The starting design was a minibinder of 79 residues, directed at a bacterial Single Cache domain-containing protein.

Target sequence: MKDLVKKQVDEIVAALDAGKKPEDFADAAQKDPYVFIMEAGGKLLVHPTLVGESLKDKAGPVYDEVAKGTPEGAYVRYEWGGANKCTYSRKTKSGLIVGCGYNE

Starting binder sequence: GLVFERLKRLLKMASKKVIEEGNTLVVRLKDLKNVKLSVLDDREGYNVVAGKKYVGLSKKDWIVTYDEKKEEYRFTLKQ

Here is the predicted structure of the unmutated complex.
């Protein structure tokens, strides 16, 4: 699972760095495990159910973990939906954060 | 169980009054303190957040509803 979520995030980061737009990845948010894309300030641009919501405003502790993502990528852990999630979080050149997590 | 008690503690931190009806905890917006309460409904579950604390609720075990007329959340542990 670690390698799978990393591969998905890395591909999407590369595509975004190459000029693709977040909305081009709405289908990736419908897969399992799903991809999400967040602005640095916490607004979710791509997510299965929370597009338009601010993770920073609505779930600050989770935002704090996801925002630890770097341009090189980082695995972060947080509780989500009653499970412990391990999420690979990576920052794009434009400062978007791309994440994909699995339940541990 | 443990998640029910964690949730009850979280809700009591956020609200002056938490009504317990068997396996259901009820919080009305009018009873909230100065702590913001957020309930995020995600496809995997619910995330109940108050300030810097939060509890995740599995949809396998929980039903969470919001009644717009009464302005209240209801958190029901199944079975």
């Amino acid at each position: 699972m670690k390698d799978l979520v990393k591969k998905q995030v890395d591909e999407i980061v590369a595509a975004l760095d190459a000029g693709k737009k977040p909305e081009d990845f709405a289908d990736a948010a419908q897969k399992d495990p799903y991809v999400f894309i967040m602005e640095a300030g916490g607004k979710l641009l791509v997510h299965p159910t929370l597009v338009g919501e601010s993770l920073k405003d609505k779930a600050g502790p989770v935002y704090d973990e996801v925002a630890k993502g770097t341009p090189e990528g980082a695995y972060v852990r947080y509780e989500w939906g009653g499970a412990n999630k391990c999420t690979y979080s990576r920052k794009t050149k434009s400062g978007l954060i791309v994440g994909c997590g699995y339940n541990e | 169980g443990l998640v029910f008690e964690r949730l009850k503690r979280l809700l009591k931190m956020a609200s002056k009054k938490v009504i317990e009806e068997g396996n259901t905890l009820v919080v009305r917006l009018k009873d909230l303190k100065n702590v913001k309460l957020s309930v995020l409904d995600d496809r995997e579950g619910y995330n109940v957040v108050a300030g810097k604390k939060y509890v995740g609720l599995s949809k396998k075990d929980w039903i969470v509803t919001y009644d717009e007329k009464k302005e209240e959340y209801r958190f029901t542990l199944k079975q």

All structures and binding effects here were computed rather than measured, with each outcome reflecting a model's assessment of the predicted interface.

The binder met the target mainly through strands 3 to 5. On strand 3, L40 rested against target K58, and D42 hydrogen-bonded to target T49 and W80. On strand 4, N47 lay against target W80 and V49 against target A59. On strand 5, Y54 covered target P61, V62 and E79. Salt bridges joined binder R6 to target E79 and binder E44 to target K85. Each variant was made from, and compared with, the best design so far, called the template.

## Variant 1: position 57

Substituting L to D at position 57 reduced predicted binding. The leucine, on strand 5, had only grazed target G81 and G82, yet with aspartate the binder could not be placed reliably. So light a contact did not explain the loss.

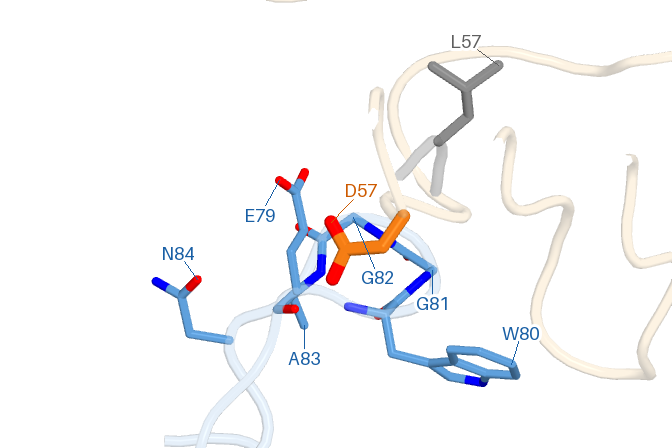
L to D at position 57, overlaid on the template pose near target G81 and G82, with the old side chain gray, the new one orange and target residues blue. Dashes in these pictures mark polar contacts in a single prediction; the text goes by what most predictions agree on, which may be fewer bonds.

## Variant 2: position 44

With E to W at position 44, the design ranked lower. This loop glutamate had hydrogen-bonded to target Y34 and paired with target K85. Tryptophan is bulky and cannot form that salt bridge, which may explain why the pose became uncertain.

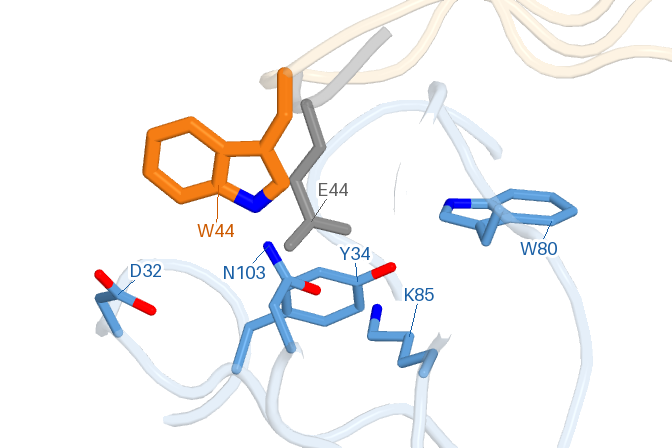
E to W at position 44, beside target Y34, W80 and K85.

## Variant 3: positions 6 and 56

Together, R to K at position 6 and G to N at position 56 were predicted to impair binding. Both original residues had held target E79, R6 by a salt bridge from helix 1 and G56 through its backbone on strand 5. No dependable pose emerged, and the effects could not be separated.

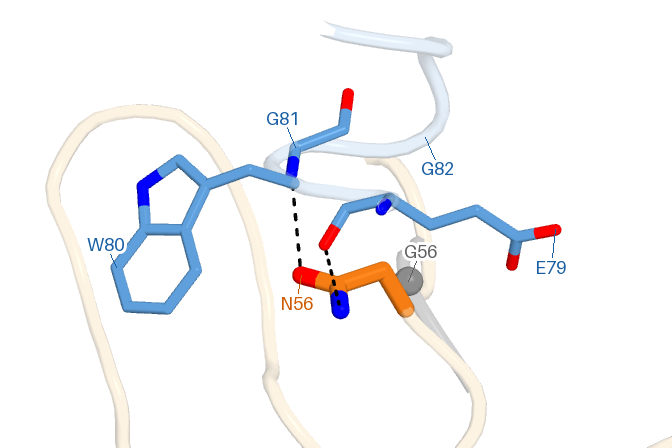
G to N at position 56, with target E79 through G82.

## Variant 4: position 56

Predicted binding was improved by G to S at position 56. Glycine had offered a backbone hydrogen bond to target E79. Serine nestled against target E79 and W80 and hydrogen-bonded to the backbone of G81 and G82, suggesting that a small polar residue suited this glycine-rich turn. This variant became the template.

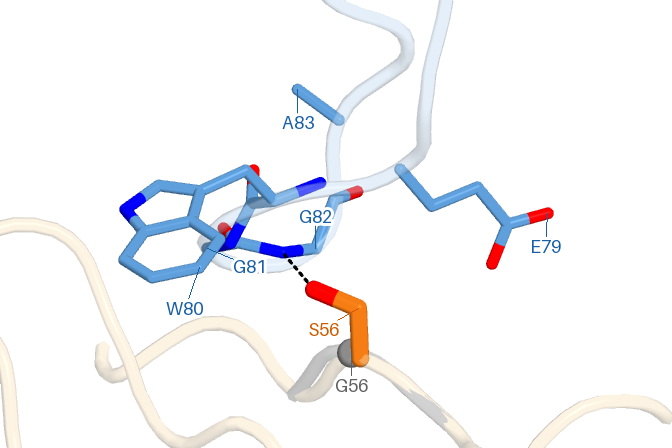
G to S at position 56, with target E79 through A83.

## Variant 5: positions 40 and 56

The combination of L to Y at position 40 and S to Y at position 56 ranked far lower. Binder L40 had fitted against target K58 and W80, with S56 also adjoining W80. Either aromatic ring might have crowded this region, although no reliable complex was available to show it.

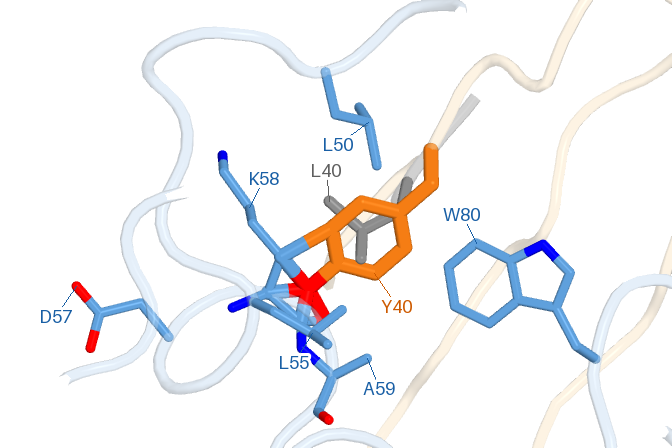
L to Y at position 40, among target L50, K58, A59 and W80.

## Variant 6: positions 38 and 56

Pairing S to Q at position 38 with S to L at position 56 greatly reduced predicted binding. Binder S38, on strand 3, had merely brushed target K58, whereas S56 was closely engaged with the target turn. Replacing its hydroxyl with a larger hydrocarbon group plausibly unsettled the pose, but the glutamine could also have contributed.

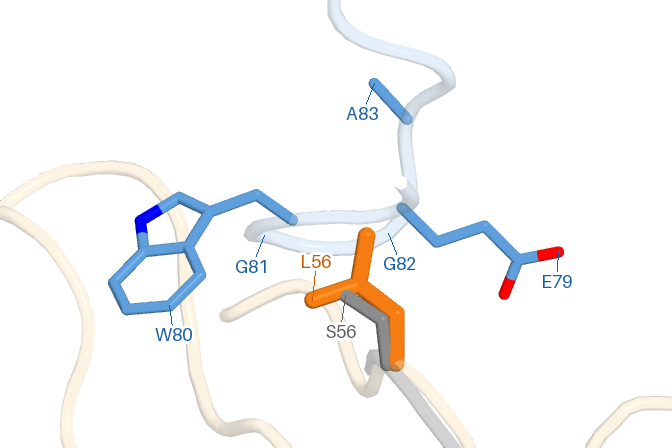
S to L at position 56, overlaid on the template pose beside target E79 through A83.

## Variant 7: positions 44 and 54

A variant carrying E to Y at position 44 and Y to F at position 54 ranked far lower. It lacked both the charge that had paired with target K85 and the hydroxyl of binder Y54, a residue that had hydrogen-bonded to the target E79 backbone. Its placement was uncertain, and either loss could have mattered.

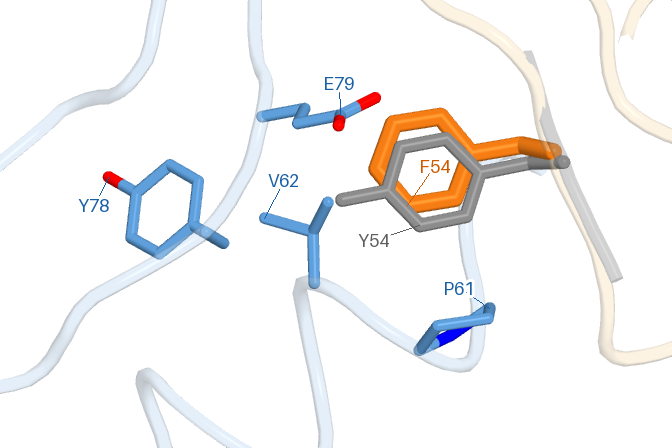
Y to F at position 54, near target P61, V62, Y78 and E79.

## Variant 8: position 51

Changing G to Y at position 51 was predicted to impair binding. This loop position skimmed target P61 both before and after, so the ring added no substantial contact. The contacts left the decline unexplained.

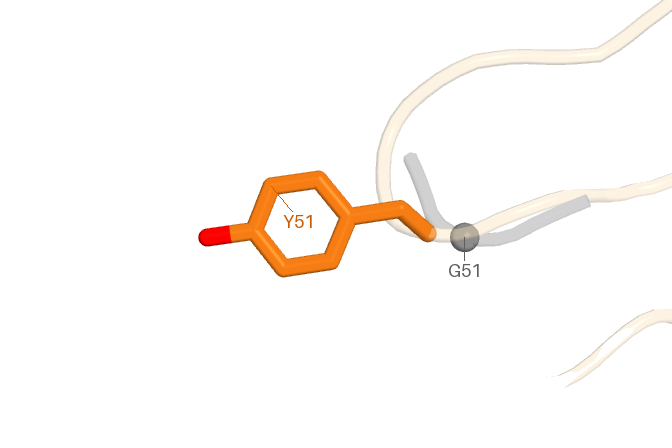
G to Y at position 51, with no target residue close enough to draw.

## Variant 9: position 44

Predicted binding was sharply reduced by E to R at position 44. Glutamate had hydrogen-bonded to target Y34 and W80 while pairing with K85. Arginine reversed the charge, and repulsion from that lysine may explain why no convincing pose was found.

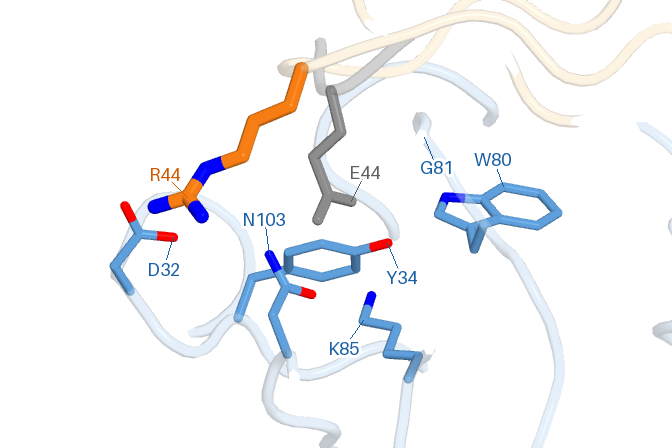
E to R at position 44, near target Y34, W80 and K85.

## Variant 10: position 6

After substitution of R to H at position 6, the design ranked lower. The salt bridge to target E79 disappeared, and histidine kept no consistent contact, probably because it is shorter and mostly uncharged. New packing between binder D42 and target L50 did not compensate.

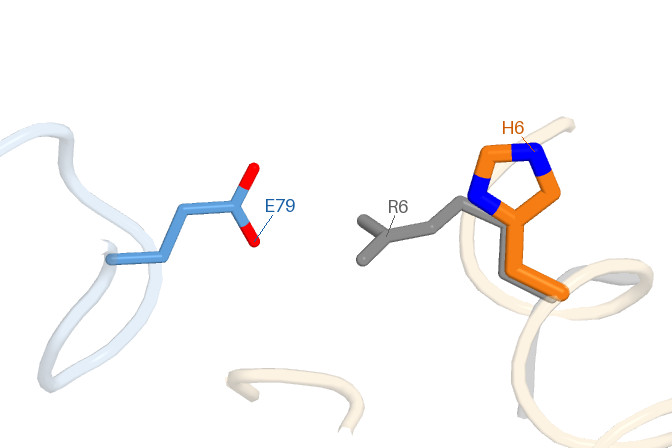
R to H at position 6, with target E79.

## Variant 11: position 44

The substitution E to Q at position 44 reduced predicted binding. Glutamine has nearly the shape of glutamate and could in principle still hydrogen-bond to target Y34 and W80, yet the pose became unreliable. This pointed to the negative charge facing target K85 as the useful property.

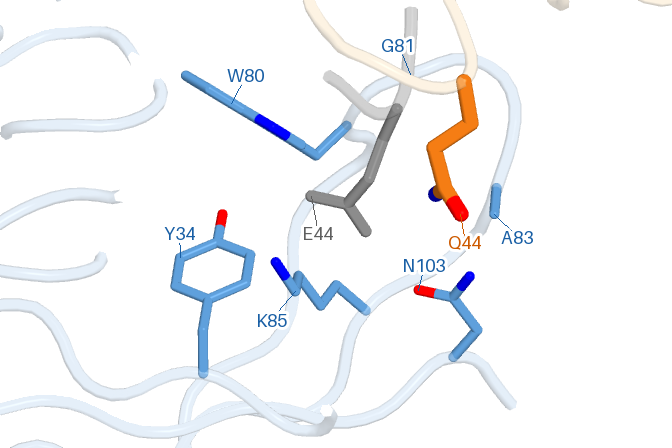
E to Q at position 44, alongside target Y34, W80 and K85.

## Variant 12: positions 54 and 58

With Y to D at position 54 and S to R at position 58, predicted binding was essentially unchanged. Aspartate still met target P61 but lost the tyrosine's contacts with V62 and E79. Farther along strand 5, arginine settled against target G82, which serine had only grazed. Binder S38 also gained packing with target K58, and binder R43 a hydrogen bond to the target K31 backbone. Gains may have offset losses, and the template was retained.

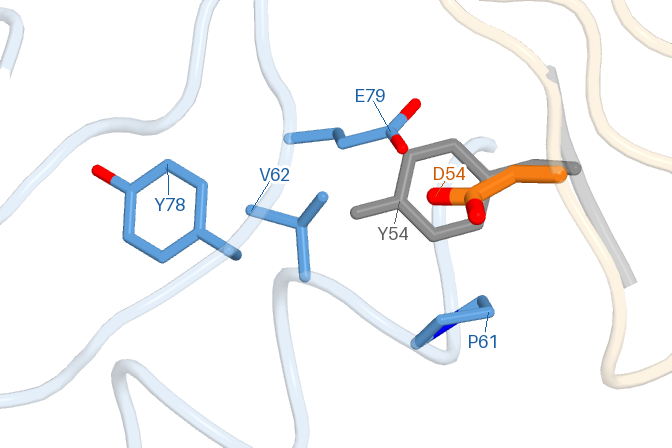
Y to D at position 54, near target P61, V62 and E79.

## Variant 13: position 42

Changing D to L at position 42 was predicted to impair binding severely. Aspartate had lain against target W80 and hydrogen-bonded to it and to T49. A leucine side chain cannot make such bonds, a likely reason why the binder no longer docked convincingly.

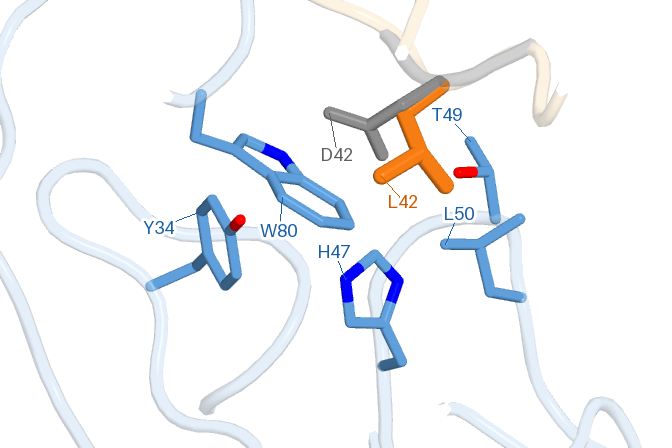
D to L at position 42, overlaid on the template pose near target T49, L50 and W80.

## Variant 14: position 41

The variant with D to E at position 41 ranked higher. This strand 3 position had lacked any persistent contact, and the longer glutamate just reached target L50. Neighboring binder D42 gained packing against L50 while losing its hydrogen bond to target T49, so the benefit may have come from a local adjustment. The substitution joined S56 in the template.

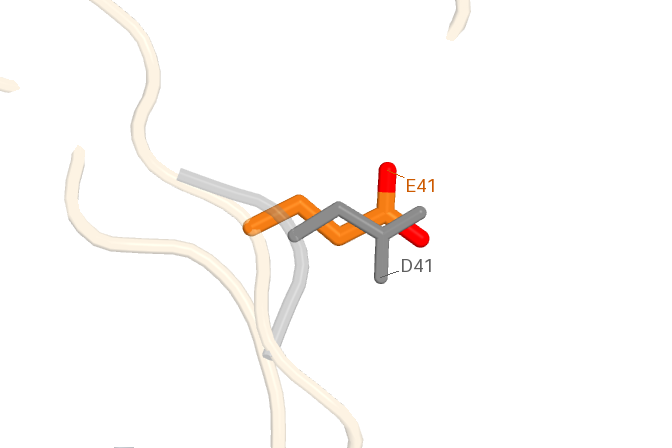
D to E at position 41, with no target residue within drawing distance.

## Variant 15: position 47

Substituting N to W at position 47 greatly reduced predicted binding. Asparagine had sat against target W80, and with tryptophan the complex was poorly defined. The space beside strand 4 was probably too tight for so large a ring system.

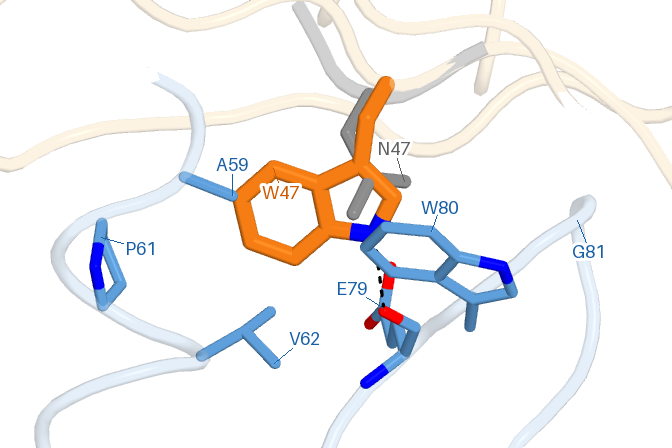
N to W at position 47, among target A59, V62 and W80.

## Variant 16: positions 44 and 53

When E to Y at position 44 accompanied K to D at position 53, the design ranked far lower. Binder E44 had bonded to target W80 and K85, while K53, on strand 5, had only light contact with target P61. No trustworthy pose remained. Earlier variants made the lost glutamate the likelier cause, without excluding position 53.

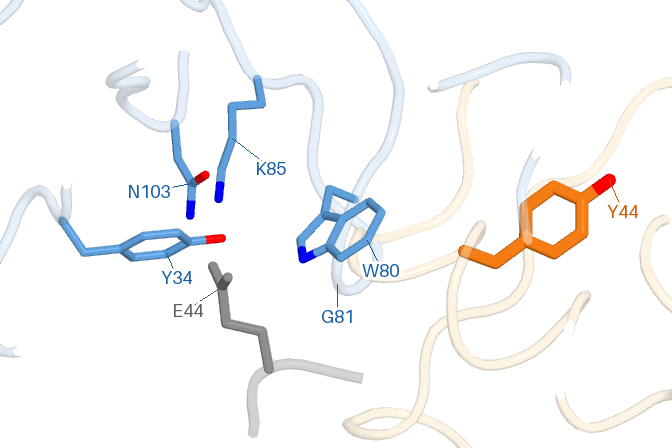
E to Y at position 44, overlaid on the template pose near target Y34, W80 and K85.

## Variant 17: positions 54 and 56

Predicted binding was much reduced by Y to F at position 54 together with S to N at position 56. The original residues had tied strand 5 to the target backbone from E79 to G82. Removing one hydroxyl and replacing the other with a larger amide may have disturbed those hydrogen bonds, but the pose was uncertain and neither substitution was tested alone.

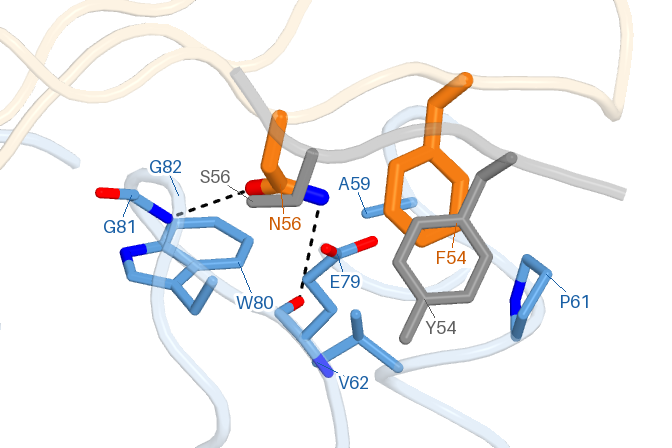
S to N at position 56 and Y to F at position 54, with target P61, V62 and E79 through G82.

## Variant 18: positions 13 and 47

The combination of M to L at position 13 and N to T at position 47 ranked far higher. Position 13, in helix 1, made no lasting target contact with either residue. At position 47, packing shifted from target W80 to A59. Compact, beta-branched threonine favors strands and may have fitted better, while leucine may have helped the binder's own fold. Neither could be credited separately, and both entered the template.

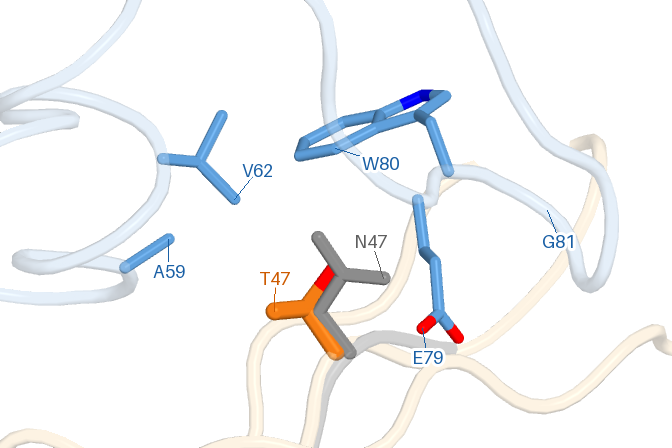
N to T at position 47, among target A59, V62 and W80.

## Variant 19: position 57

With L to S at position 57, predicted binding was reduced. Serine, like leucine, only brushed target G81 and G82. Binder E44 gained packing against target Y34 and W80, and binder S58 a backbone hydrogen bond to target G81, but binder T47 lost its contact with target A59. Since aspartate had also ranked lower here, leucine may have supported the shape of strand 5.

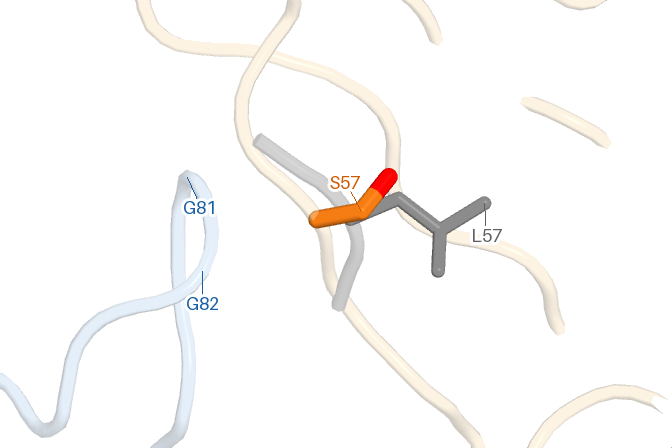
L to S at position 57, beside target G81 and G82.

## The resulting design

Variant 18 was the best overall and ranked far higher than the start. It carried M to L at position 13, D to E at position 41, N to T at position 47 and G to S at position 56.

Final binder sequence: GLVFERLKRLLKLASKKVIEEGNTLVVRLKDLKNVKLSVLEDREGYTVVAGKKYVSLSKKDWIVTYDEKKEEYRFTLKQ

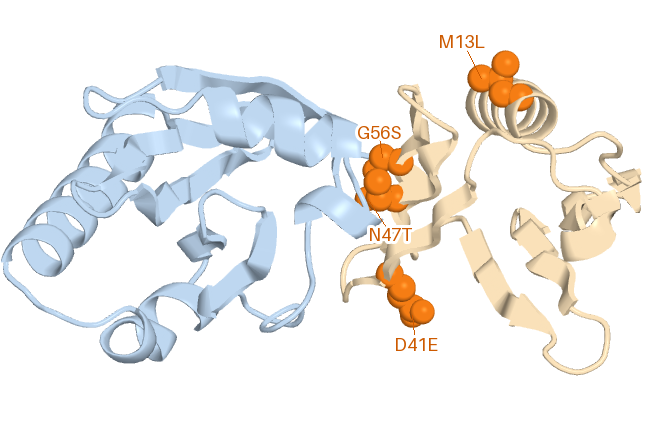
The whole final complex, with the target pale blue, the binder pale orange and side chains that differ from the start as orange spheres.

In this confidently modelled interface, binder S38 and L40 engaged target K58, binder L40 and D42 met target L50, and binder R43 lay against target P48 and T49. Binder V49 and Y54 covered target P61, while binder D42 and S56 flanked target W80.

The predictions favored a small hydroxyl side chain at binder position 56 for the target's glycine turn, a hydrogen-bonding aspartate at 42, and arginine at 6 to reach target E79. They also favored glutamate at 41 and threonine at 47, against target A59, in combination with leucine at 13. Glutamate at 44 outranked every replacement, apparently through its charge, although it was not among the final design's main contacts. Tyrosine at 54 could give way to aspartate when arginine occupied 58. The predictions disfavored removing the charges at 6, 42 or 44, placing large rings at 47 or 51, making position 57 polar, and every tested combination that enlarged position 56 beyond serine.